The target is poly [ADP-ribose] polymerase from Percomorphaceae, possibly a single domain of it.

Target sequence: LFAMMDFAPTSPDLGHGHKVYMQKKHADSNELLERHLFHGTTQEAAEYICRNNFDPRLAGTNGKLLGHGSYFATSASVSHKYTTETVPHRLRHTFLAKVLVGKVTRGQSHYRRPPSCNSGSDFYDACVDCVANPEVFVVFDNCQCYPYYLIKYKDLDGVIEI

Starting minibinder: RRRDRRLRVRVQNAADLDDDDDDVEREFEEDLRLPGPVLLIITLNGGSRELTAEQRETIREIVRQFAEVFQ

Nobody has measured binding here; every structure and outcome comes from computational prediction.

We begin with F to D at position 70 of the binder, and its predicted hold on the target loosens. From the binder's helix, the ring rests against target H80, Y153, K154 and D155, whereas aspartate only grazes H80. The short, charged side chain probably cannot cover this patch, so the starting design remains our template, the design we build on.

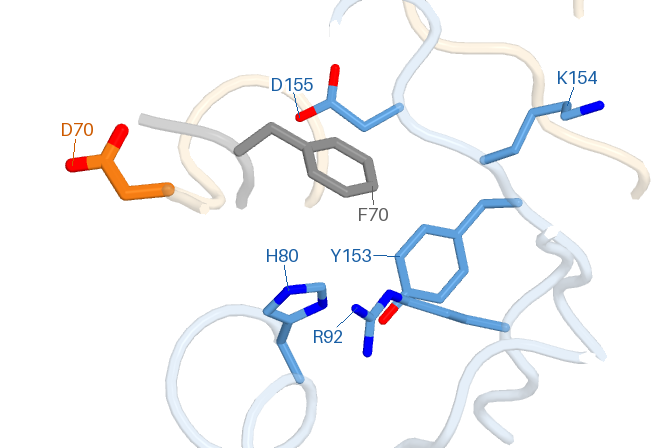
F to D at position 70 near target H80 and Y153, with the old side chain gray, the new orange and the target blue. The close-ups each come from a single predicted structure, whose polar contacts are dashed; the description keeps to bonds found in a majority of the models.

Once we make A to M at 14, P to T at 37 and Q to A at 65, the modelled interaction is undermined. Methionine still touches target F7, but threonine loses target D157, and alanine cannot hydrogen-bond to the backbone of target A76. Any of these replacements could be responsible.

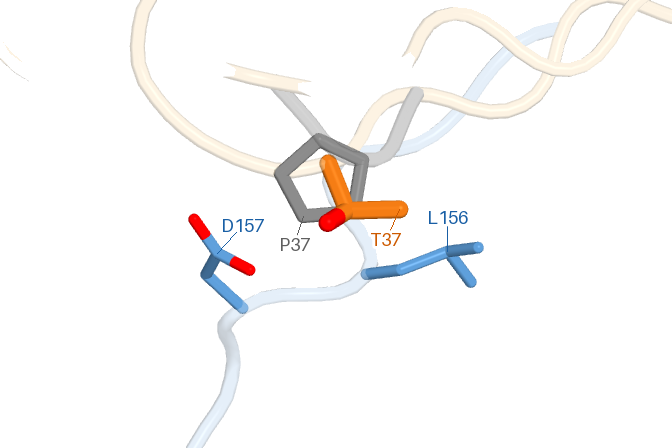
P to T at 37, beside target L156 and D157.

Next come V to A at 38, L to P at 44 and N to L at 45, which probably leave the binder gripping more tightly. Alanine stays peripheral, and proline keeps the contact with target Y149. Leucine gives up asparagine's hydrogen bonds to target Y146 and P147 but retains the backbone bond to Y148 and gains nonpolar contact with F95, Y149 and L150. That may suit this hydrophobic patch, though no replacement can take sole credit. This candidate becomes the template.

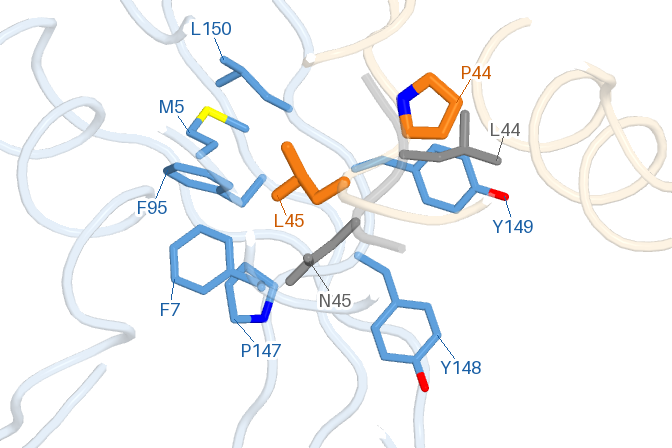
N to L at 45 and L to P at 44, with target F95 and P147 through L150.

With L to G at 34, Q to N at 65 and E to P at 68, predicted binding is about the same. The pose shifts, but asparagine preserves the amide's bond to target A76, and the other positions have little contact to lose. We keep the template.

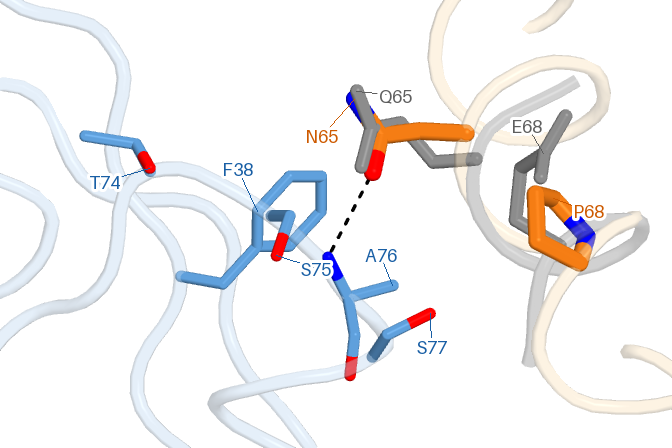
Q to N at 65 and E to P at 68, near target F38, A76 and S77.

Changing L to M at 39 does not appreciably alter computed affinity. Both flexible, nonpolar residues touch target L156 and keep the backbone bond to K154. We stay with leucine.

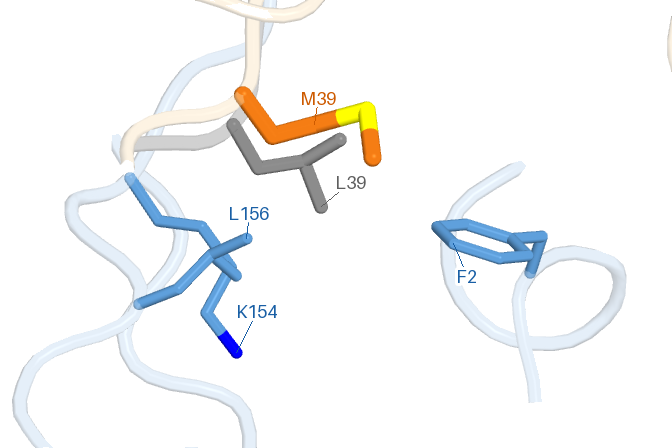
L to M at 39, beside target K154 and L156.

The combination of I to E at 42, L to I at 45 and Q to H at 65 seems to hurt predicted binding badly. Glutamate forms a salt bridge with target K152 and a backbone bond with L150, but the pose moves and the backbone bonds to target K154 and L156 vanish. Position 45 leaves its patch, and histidine lacks the bond to target A76. The binder's strand may have slipped out of register.

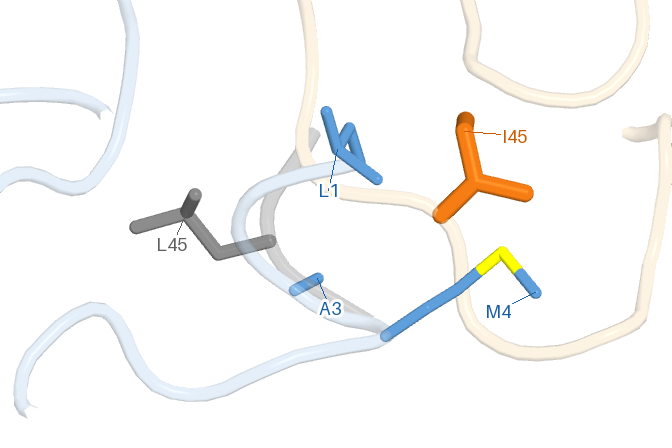
L to I at 45 near target L1, A3 and M4, with the old binder laid onto the new pose.

With E to L at 27, P to L at 44 and F to P at 66, the predicted hold loosens drastically. No reliable arrangement of the complex emerges. In the template, binder F66 nestles among target F38, A76, T94, I151 and Y153. Proline removes that ring and tends to break helices, making it the likeliest culprit.

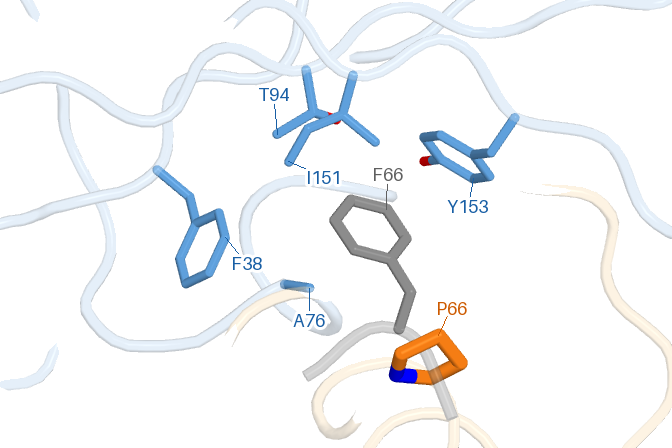
F to P at 66, with target F38, A76, T94, I151 and Y153.

Once L to I at 39, L to I at 45 and F to V at 66 are made, the computed interaction weakens. The isoleucines keep most contacts, although 45 loses target L150. Valine reaches only target Y153, suggesting an underfilled pocket.

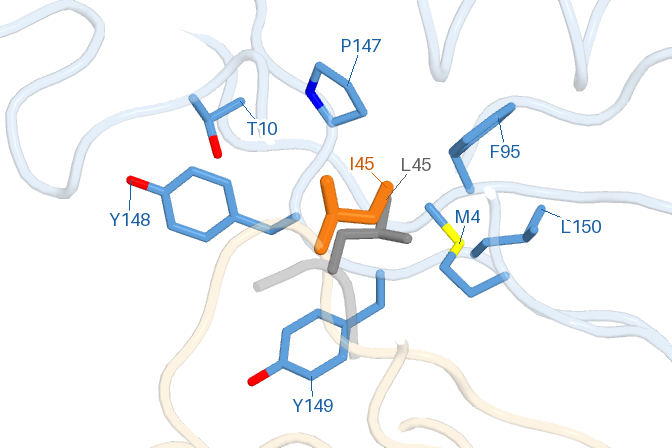
L to I at 45, with target F95 and P147 through L150.

L to Y at 40, I to V at 41 and I to V at 42 probably leave the binder attached far less tightly. The pose shifts: position 40 trades target I151 for Y153, 41 keeps its backbone bond to K152, and 42 settles against Y149 and I151. These contacts do not explain so large a drop.

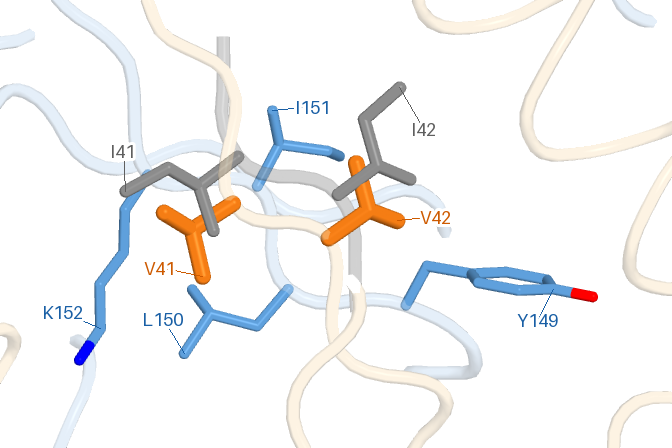
I to V at 41 and 42, along target Y149 through K152.

With I to V at 42, I to K at 62 and F to M at 66, the binder is expected to bind much worse. The pose moves and valine gains contact, but methionine loses target I151. Lysine abandons target Y149 and I151 and hydrogen-bonds to the H36 backbone. A charge plausibly sits poorly on this greasy surface.

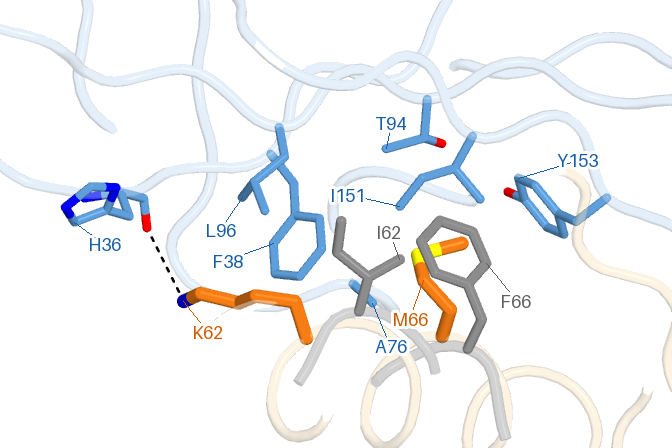
F to M at 66 and I to K at 62, with target H36, F38, L96 and I151.

Replacing P with Y at 37 leaves predicted affinity essentially unaltered. Tyrosine loses the packing against target L156, yet keeps that backbone bond and adds another to D157. The backbone may matter most here, and proline stays.

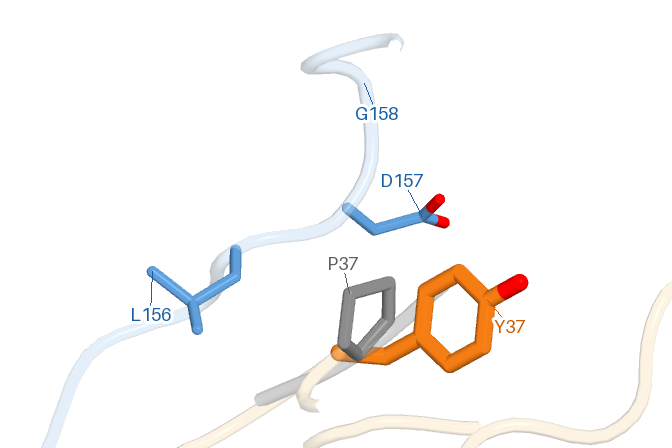
P to Y at 37, beside target L156, D157 and G158.

L to V at 39, I to S at 41 and F to S at 66 seem very damaging to modelled binding. In a shifted pose, 41 keeps its bond to target K152, but 39 loses its bond to K154. The small, polar serine at 66 merely brushes target A76 and I151, so both strand pairing and pocket filling appear to suffer.

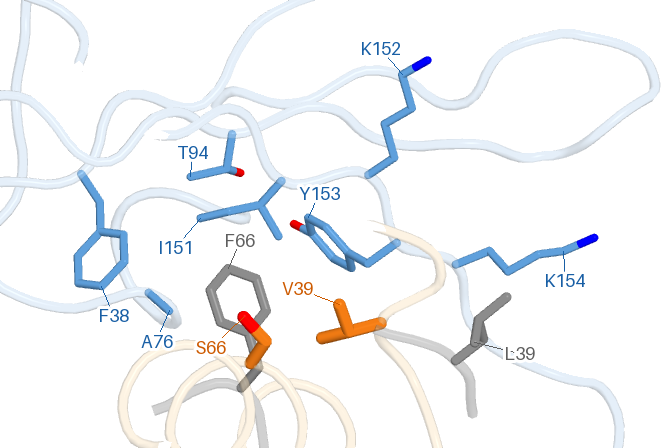
F to S at 66 and L to V at 39, with target F38, A76 and I151 through K154.

With A to V at 38, L to N at 45 and F to P at 66, the predicted grip slackens severely. Again, no trustworthy pose is found. Valine and asparagine simply restore starting residues, so suspicion falls on proline in the helix.

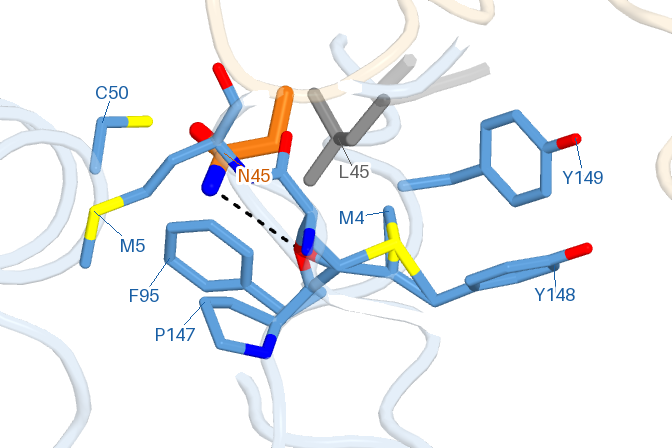
L to N at 45, near target F95, P147, Y148 and Y149.

Once L to V at 45 is made, the computed interaction is roughly preserved. Valine retains only target Y148, including the backbone bond, so leucine's wider reach appears dispensable. The template keeps leucine.

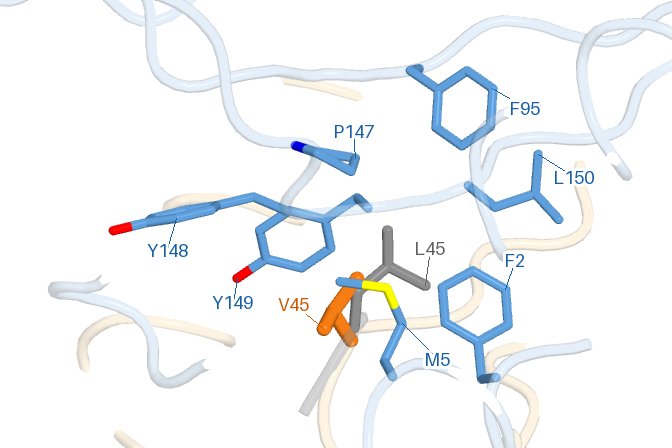
L to V at 45, with target F95 and P147 through L150.

A to G at 14, L to F at 40 and F to Y at 66 probably weaken binding. Position 14 stays off the interface, while 40 exchanges target I151 for Y153. Tyrosine hydrogen-bonds to target S79 and T94 but loses I151; those polar gains may not repay the disturbed packing.

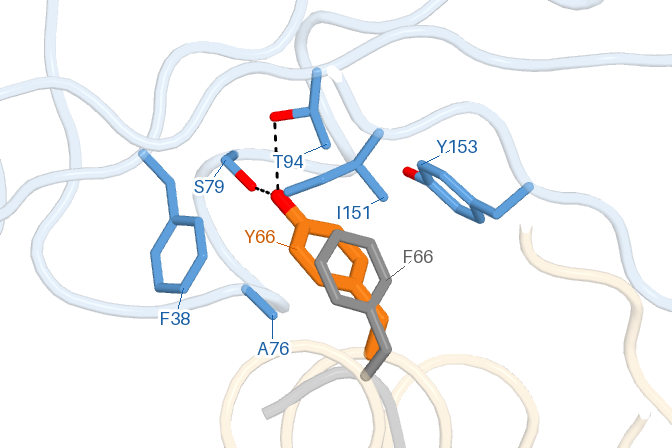
F to Y at 66, with target F38, S79, T94 and I151.

With V to A at 63, the binder plausibly binds better, according to the model. Neither residue steadily touches the target. Elsewhere, binder Q12 gains a hydrogen bond to target K152, and binder L40 and I42 meet target Y153 and I151, respectively. A smaller, helix-friendly residue may let the binder settle differently. This candidate becomes the template.

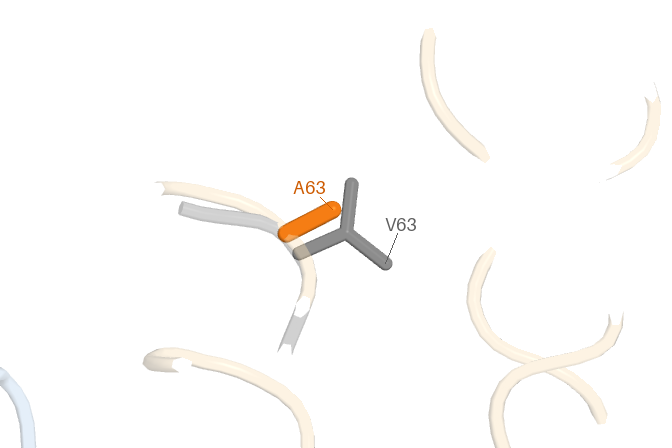
V to A at 63, with no target residue close enough to draw.

Together, P to M at 37, Q to T at 55 and F to H at 66 sharply decrease predicted affinity. Methionine keeps the backbone bond to target L156, and threonine gains Y149. The more polar histidine loses target T94, and binder Q12 loses its hydrogen bond. A poorer pocket fit may contribute.

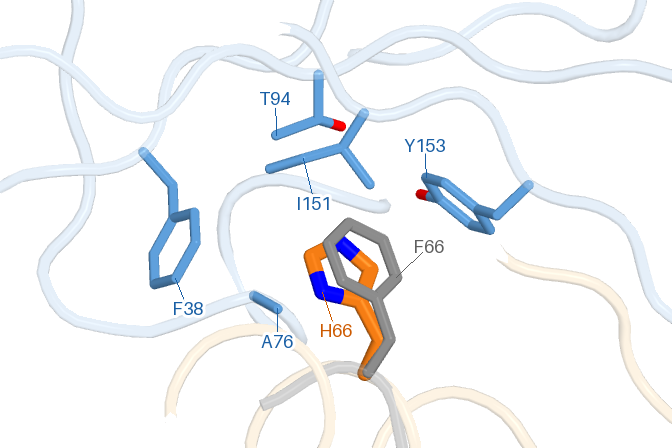
F to H at 66, with target F38, A76, T94, I151 and Y153.

R to K at 5 seems to do little for computed binding. Arginine skims target V159 and E161, while lysine forms a salt bridge with D157, perhaps too exposed to matter. We retain arginine.

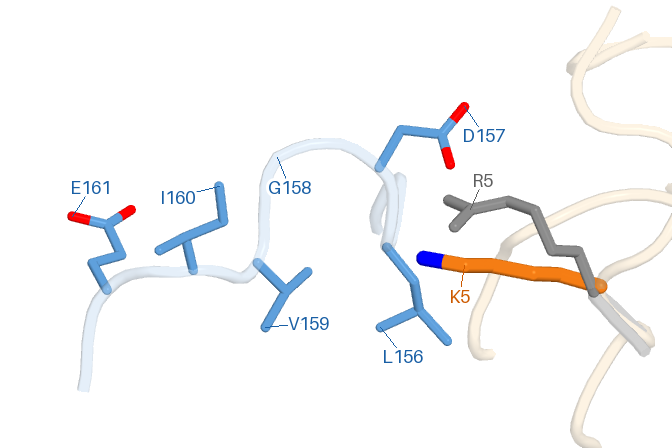
R to K at 5, near target D157, V159 and E161.

The best design overall, predicted to bind far better than the start, carries V to A at 38, L to P at 44, N to L at 45 and V to A at 63.

Its sequence: RRRDRRLRVRVQNAADLDDDDDDVEREFEEDLRLPGPALLIITPLGGSRELTAEQRETIREIARQFAEVFQ

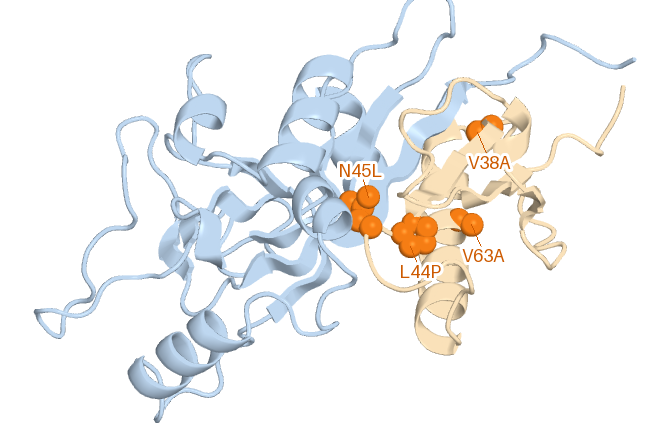
The final complex, with the target pale blue, the binder pale orange and side chains differing from the start as orange spheres.

So what does this target want? The predictions favor an extended binder segment whose positions 37, 39, 41, 43 and 45 pair through the backbone with target L156, K154, K152, L150 and Y148. Some side chains there have latitude: proline or tyrosine at 37, leucine or methionine at 39, and leucine or valine at 45.

Alongside, they favor a helix with a hydrophobic face: isoleucine at 62 against target L96, Y149 and I151, phenylalanine at 66 in the pocket between target F38 and Y153, and phenylalanine at 70 by target H80. An amide at 65 reaches the backbone of target A76, and alanine is preferred to valine at 63.

The predictions argue against aspartate at 70 and, less directly, against lysine at 62, aromatics at 40 or disrupted strand pairing. Every candidate that replaces binder F66 fares worse, though always with other replacements present, so keeping that ring is the safest choice.